The target was phosphoglycerate mutase from Actinomycetes.

Target sequence: MPDMSTGDGAATNPGELVVVRHGESTWNRDHLFQGQADPPLSALGRRQAAELAERFRTTGLRAVATSDLARAHETGAIVAAELGLDLPVVLPDLRERWSRTLTGLHRDEIEARFPGSVEAWRDGASTELVGDTEPYDVFATRVLAGLRAASELASAVLVVCHGGLFRVLHQVCGTDLRAGVANAAGRRLLVEAGRLVDAGDAFRPEGTPATGAEDL

Starting binder sequence: MEEEEEFDVKISEEVLKELLSVVRIYMRLYFRKKKNGEETDLLDYVEHILKFFKIVADNHGIDPSEEEIEEIAIKLIEYYLENGDFEEEEEE

The predicted pose of the binder on its target:
Amino acid sequence: MPDMSTGDGAATNPGELVVVRHGESTWNRDHLFQGQADPPLSALGRRQAAELAERFRTTGLRAVATSDLARAHETGAIVAAELGLDLPVVLPDLRERWSRTLTGLHRDEIEARFPGSVEAWRDGASTELVGDTEPYDVFATRVLAGLRAASELASAVLVVCHGGLFRVLHQVCGTDLRAGVANAAGRRLLVEAGRLVDAGDAFRPEGTPATGAEDL
Amino acid sequence: MEEEEEFDVKISEEVLKELLSVVRIYMRLYFRKKKNGEETDLLDYVEHILKFFKIVADNHGIDPSEEEIEEIAIKLIEYYLENGDFEEEEEE
């Protein structure tokens, strides 16, 4: 099959998803665990969203889908506005994995109070070490349903989501995403006969770390 | 009766610029669709603006009432409509 890396001027690929992590939020900047808390994008996050739009100007995207969390929706809204696309379609199933125990805590507090939980969270298939945390299988099931819903919106869809989804993709697609992705970075996916196939890196804003390993 | 002084005094220029940025994003989305003759409801975009105003206010430690949020949003939307996002030059 023609690879997606050479497809800028090629025919569109029905069922293509470009899945990106939202731009930097104020809680990313402050090293606070977010889960389903609703902080806004930082000024850097808004610039990252503009860089996303520029990178995708010629890629043939037809729609934007996001979670309903502000950091994802604003990222998607900025991209949609710059590319002349419609208001993003909100898919709540794309929300980050929640943890009522960890939300709002600084990374240092989490490491001190819950040894091992930061590593367990980054592994993507972690247990509920601290309790009151979304079961992984529940989280994985809903974010994959969200991706399926997004794939039905148009032939090429930008999906703005959160770090946890990429760890689910690691297990489903076999691509090594255990370190996660940086803000505004992502993967290209093909949807063929109901299956997700990893088609490579989408992009990374200039100066952004190769992975999201430094983020919670 | 208007209680504009309390309302105006509590909003810094930095916060105001951030709120205008939110208005610009959603109004551009609305007017693009309206310019194309597509069915669209302004209230869908305003709901996002109001949500983000509350989020931006919370981020800056400000706790406006729902009425204050709506009044700020109305004023900023009117400002956008009167002054525009001057990308209208593409309509020559």

The structures and binding effects described here came from a prediction model and are presumably sensible guesses, but none was measured.

Trial 1 made Leu29Phe + His48Asp in the starting binder. Leu29, on the first helix, had packed against target Ala77, Ala80, Ala81 and Leu87, and His48, on the second, against target His73 and Leu87. The variant came out behind in the prediction. Phe29 kept leucine's partners and added Asp86, but Asp48 scarcely reached its own. A short, charged side chain probably covered this patch poorly.

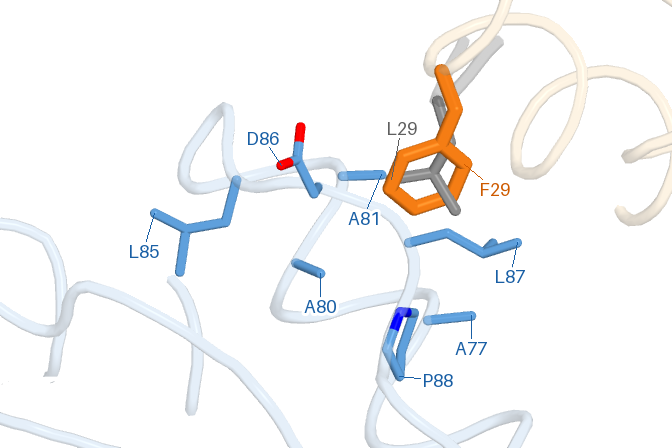
Leu29Phe near target Ala77, Ala80, Ala81 and Leu87, with the old side chain gray, the new one orange and target residues blue. Each close-up shows one of several predicted models, with close polar atoms joined by dashes; the text counts only contacts that most of the models share.

Trial 2 returned to the starting binder with Arg28Lys + Phe52His. Arg28 had formed a salt bridge with target Glu82, while Phe52 lay against target Ala70 and Glu74. The pair was expected to enhance affinity and became the parent, the design on which further changes were made. Lys28 traded the bridge for packing on Ala81, and His52 kept both contacts. A polar ring may suit the acidic Glu74 better, though neither change was tested alone.

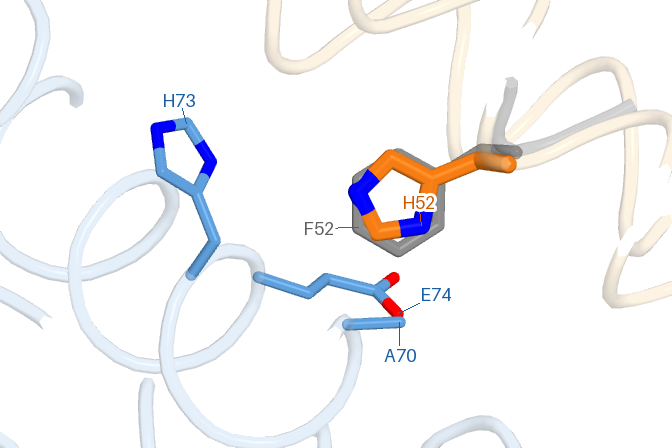
Phe52His beside target Ala70, His73 and Glu74.

Trial 3 introduced Arg32Glu + Asn59Tyr. Arg32 had hydrogen-bonded to the backbone of target Gly84, and Asn59 to target Thr26 while resting on Pro40. Predicted binding diminished sharply. Glu32 held no lasting contact, whereas Tyr59 packed on Thr26 and Pro40 and hydrogen-bonded to target Arg29. Glutamate cannot replace arginine as a hydrogen-bond donor, and nearby target Asp86 may have repelled it.

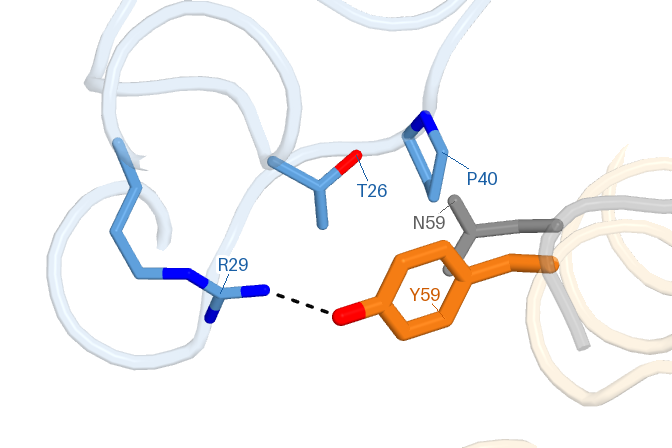
Asn59Tyr among target Thr26, Arg29 and Pro40.

Trial 4 paired the same change at 59 with another, as Tyr45Pro + Asn59Tyr. Tyr45, on the second helix, had leaned on target Leu87. This design fell far behind the parent in the prediction. No reliable bound arrangement emerged, so its contacts could not be interpreted. Proline lacks the backbone NH that a helix needs and may have distorted this one.

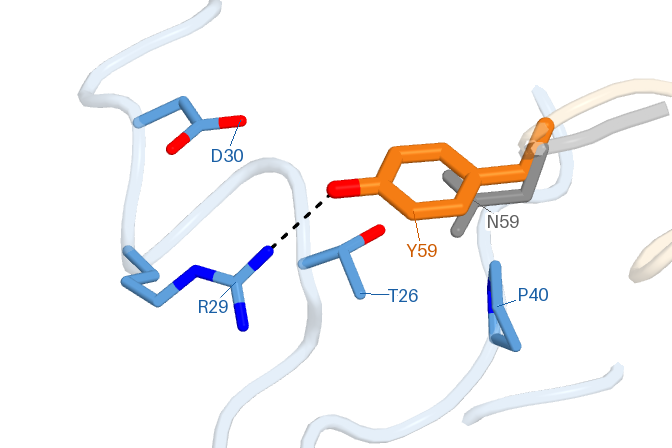
Asn59Tyr with target Thr26, Arg29, Asp30 and Pro40.

Trial 5 tested Lys33Ser + Lys51Arg. Lys33 had made a salt bridge with target Asp86, and Lys51 a hydrogen bond to the backbone of target Asp68. Affinity was expected to drop greatly. Arg51 kept its bond and added a bridge to target Asp38, but Ser33 lost contact. Removing the positive charge beside Asp86 was the likelier cost.

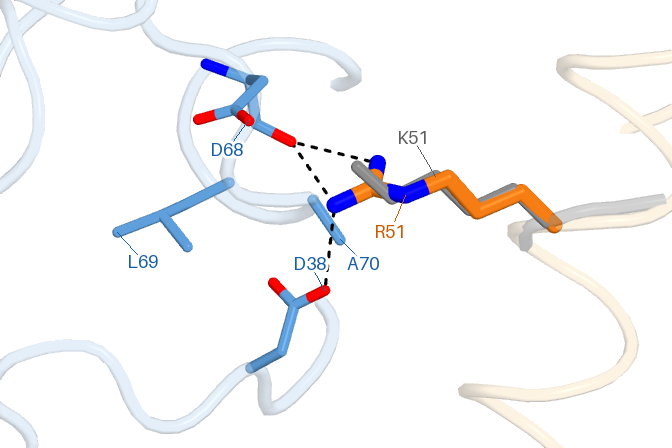
Lys51Arg near target Asp38 and Asp68.

In trial 6, Asp44Leu + Lys51Ala replaced an aspartate that only grazed target Leu87 and the lysine bonded to target Asp68. The changes were predicted to diminish binding. Leu44 packed on Leu87, while Ala51 had no stable partner. The added hydrophobic contact apparently did not make up for the lost lysine.

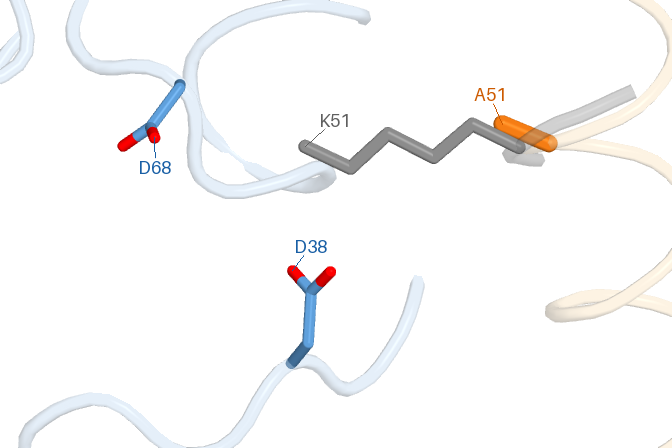
Lys51Ala opposite target Asp38 and Asp68.

Trial 7 made Glu18Asp + Phe53Trp. Glu18, on the first helix, had both packed and formed a salt bridge with target Arg46, whereas Phe53 had no regular target contact. The prediction put the variant about level with the parent, which was retained. Asp18 preserved the bridge without the packing, and Trp53 stayed out of the interface. Charge seemed to matter more than length at 18.

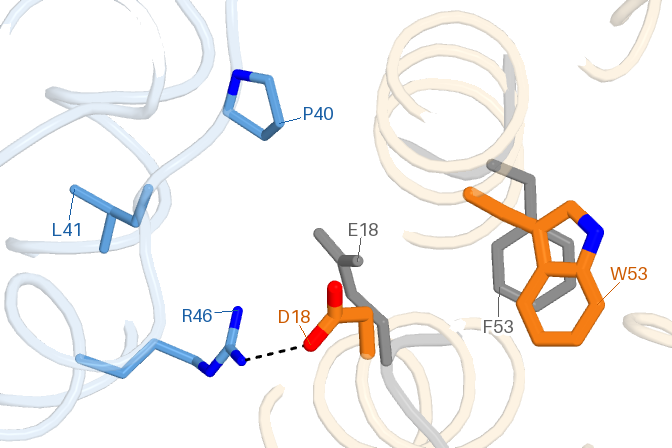
Glu18Asp + Phe53Trp, shown with target Pro40, Leu41 and Arg46.

Trial 8, Glu18Pro + Asp44Glu, altered the partner of target Arg46 and the residue at the fringe of target Leu87. It was expected to reduce affinity. Glu44 reached Leu87 and binder Ile25 picked up target Ala81, but Pro18 hardly met Arg46. The missing salt bridge, helix strain from proline, or both could have been responsible.

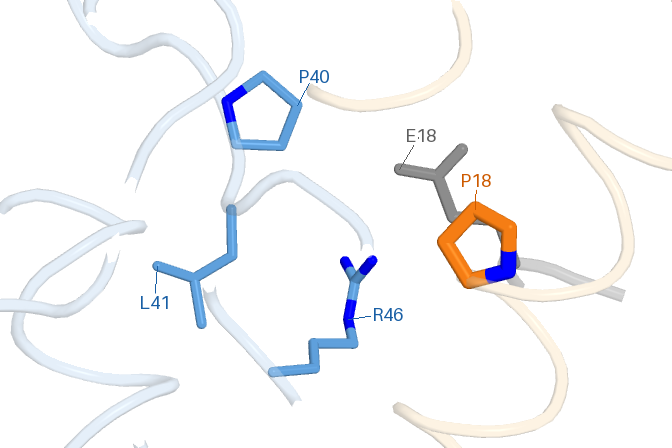
Glu18Pro next to target Arg46.

Trial 9 combined Asp44Ser + Tyr45Phe, neighbours that had respectively brushed and packed on target Leu87. A large loss of binding was predicted. Phe45 still packed there, Ser44 made no lasting contact, and binder Ile55 slipped off target Ala70. These small differences did not explain so large an effect.

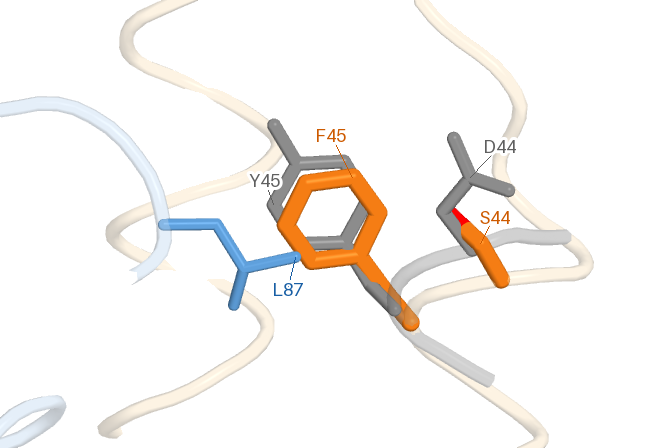
Asp44Ser + Tyr45Phe around target Leu87.

Trial 10 brought Ile25Val + Leu29Pro to the first helix. Ile25 had rested on target Ala77 and Ile78, beside the alanines and Leu87 covered by Leu29. The parent stayed ahead in the prediction. Val25 kept its partners, but Pro29 retained only Leu87, which binder His48 no longer packed against. Proline probably left the alanines uncovered and disturbed the helix.

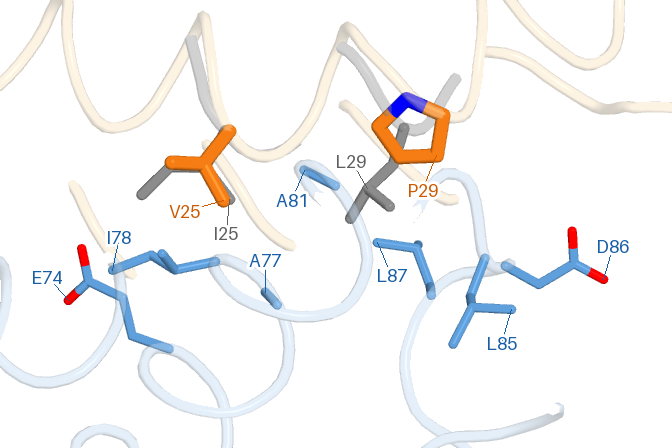
Ile25Val + Leu29Pro facing target Ala77, Ile78, Ala81 and Leu87.

Trial 11 tried Glu18Leu + Glu38Met. Glu18 had paired with target Arg46, while Glu38, in a binder loop, sat near the like charge of target Asp86. The changes were expected to reduce affinity severely. The binder was modelled in a different position, with Leu18 skimming target His170 through Gly174 and Met38 skimming Pro115. Losing the Arg46 bridge may have outweighed any relief of repulsion.

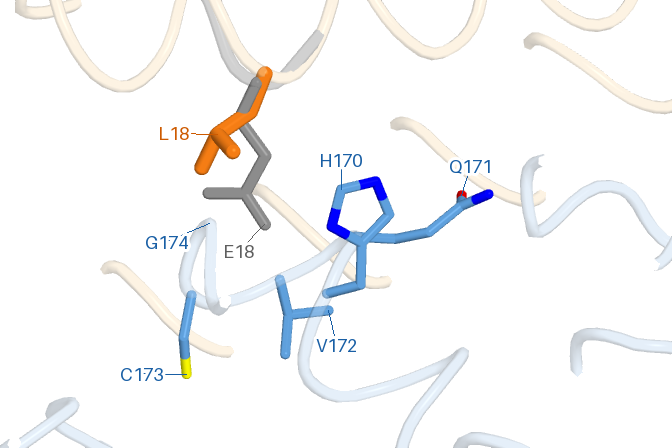
Glu18Leu near target His170 through Gly174, with the old binder laid onto the new pose.

Trial 12 made Glu18Asp + Tyr26Phe, again shortening the partner of target Arg46. Tyr26 had hydrogen-bonded to target His73 and packed on His73, Ala77 and Leu87. Predicted binding was essentially unchanged, and the parent stood. Asp18 held its bridge and Phe26 kept the packing, though binder Leu29 lost Ala77. Binder His52 now hydrogen-bonded to His73, perhaps compensating for the missing hydroxyl.

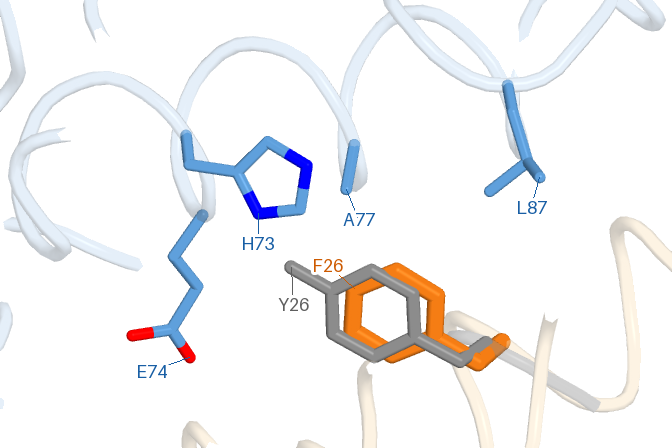
Tyr26Phe against target His73, Ala77 and Leu87.

Trial 13 applied Leu29Asp + Arg32Ile to the leucine on the target's alanine patch and the arginine bonded to target Gly84. The design came out far behind in the prediction. The binder docked differently, leaving Asp29 near the like-charged target Asp30 and Ile32 without a partner. Burying a carboxylate against alanines is costly, which, together with the lost hydrogen bond, probably disfavored the original site.

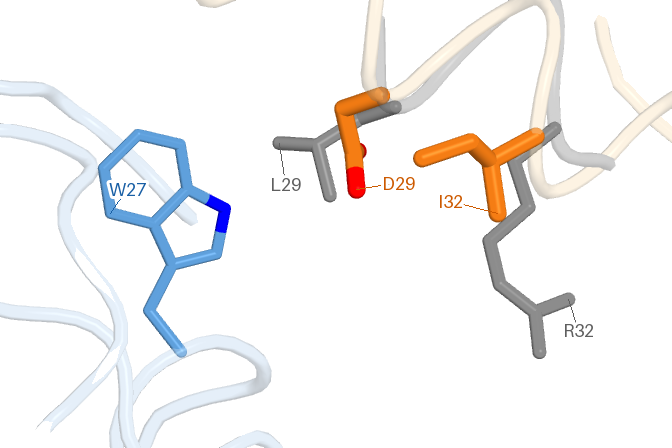
Leu29Asp + Arg32Ile with target Trp27, the old binder being laid onto the new pose.

Trial 14 was Glu18Leu + Val56Asp. Glu18 had bridged to target Arg46, and Val56, on the second helix, had made no consistent target contact. Binding was predicted to diminish greatly. Leu18 barely reached Arg46, Asp56 took over the bridge, and binder Ile55 lost target Ala70. A bridge from 56 seemed no substitute for one from 18, although aspartate might also have upset the binder's own packing.

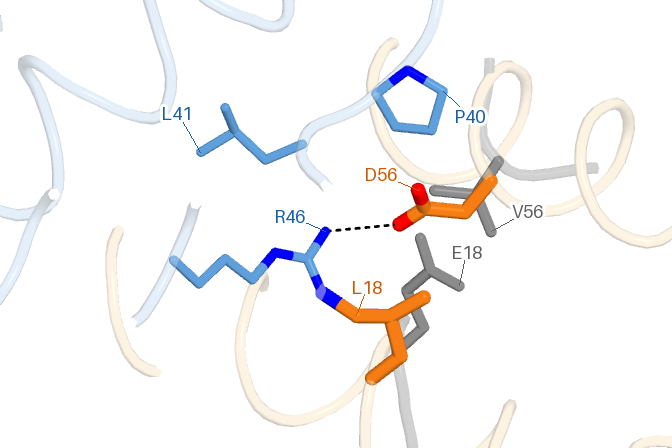
Glu18Leu + Val56Asp around target Arg46.

Trial 15 tested Ile25Thr + Tyr26Phe. Ile25 had packed on target Ala77 and Ile78, and Tyr26 had bonded to target His73 while covering Ala77 and Leu87. The pair was predicted to boost binding and became the new parent. Both positions kept their packing, binder His52 again hydrogen-bonded to His73, and binder Lys28 left Ala81. Since Phe26 had brought no gain alongside Asp18, Thr25 may have contributed. Threonine is branched like isoleucine but smaller and more polar, though the contacts did not show why that would help.

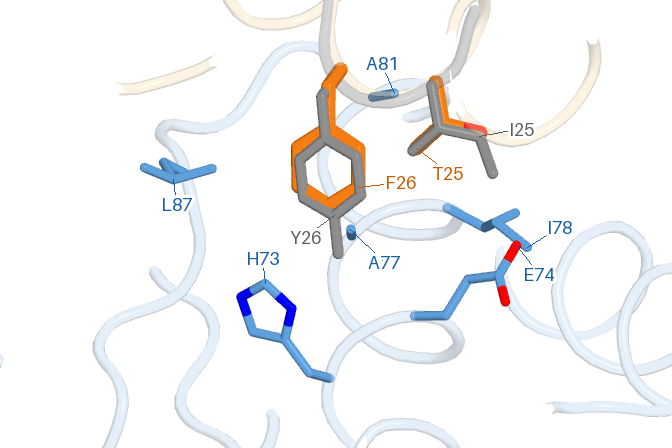
Ile25Thr + Tyr26Phe beside target His73, Ala77, Ile78 and Leu87.

Trial 16 made Leu29Phe + Lys51Phe in this parent, where Leu29 covered the target's alanines and Leu87, and Lys51 only grazed target Asp68. Expected affinity stayed about the same, so neither change was kept. Phe29 added Asp86 to its contacts, and Phe51 packed on target Ala70. Binder Lys28 and Arg32 engaged Ala81, and binder Glu38 no longer lay near Asp86. Phenylalanine thus seemed tolerable at 29, pointing tentatively to His48Asp as the liability in trial 1.

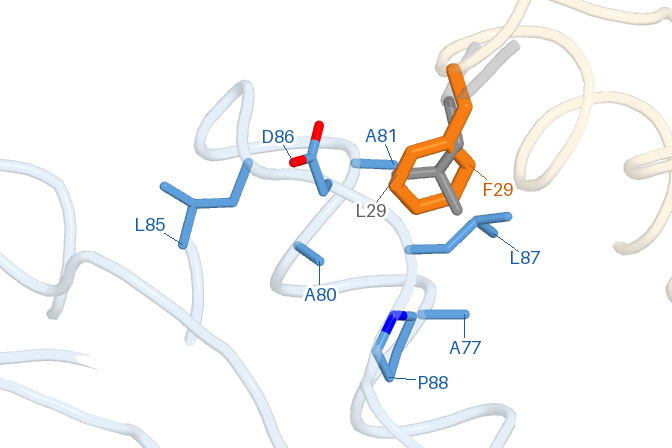
Leu29Phe over target Ala77, Ala80, Ala81, Asp86 and Leu87.

The best design came from trial 15. It carried Ile25Thr + Tyr26Phe + Arg28Lys + Phe52His and came out far ahead of the start in the prediction, with a confidently modelled interface.

Its sequence: MEEEEEFDVKISEEVLKELLSVVRTFMKLYFRKKKNGEETDLLDYVEHILKHFKIVADNHGIDPSEEEIEEIAIKLIEYYLENGDFEEEEEE

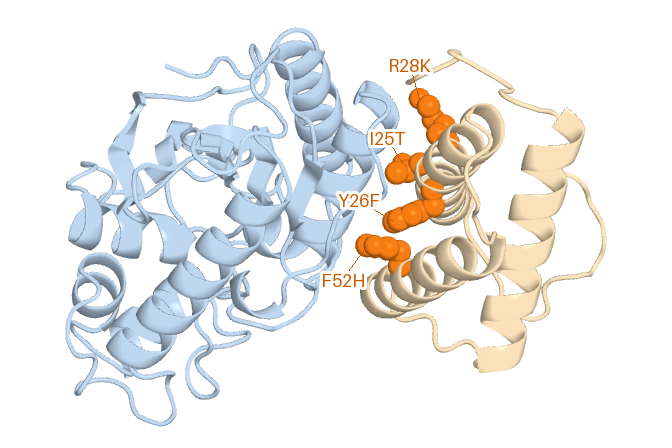
The final complex, with the target pale blue, the binder pale orange and the side chains that differ from the start as orange spheres.

The predictions favored a binder that covered the target's alanine patch, Ile78 and Leu87 with uncharged side chains: threonine at 25, an aromatic ring at 26, leucine or phenylalanine at 29, and tyrosine at 45. Histidines at 48 and 52 suited target His73. Around this core, they favored an acid at 18 for target Arg46, lysines at 28 and 33 for Glu82 and Asp86, and arginine at 32 for the Gly84 backbone. Binder Ile55 and Asn59 completed the interface at target Pro40 and Thr26.

Since changes came in pairs, individual blame remained an inference. Still, the predictions argued against proline in either helix, acids at 29, 32 or 48, and removing the charge at 18 or 33. Extra contacts alone did not ensure better predicted binding.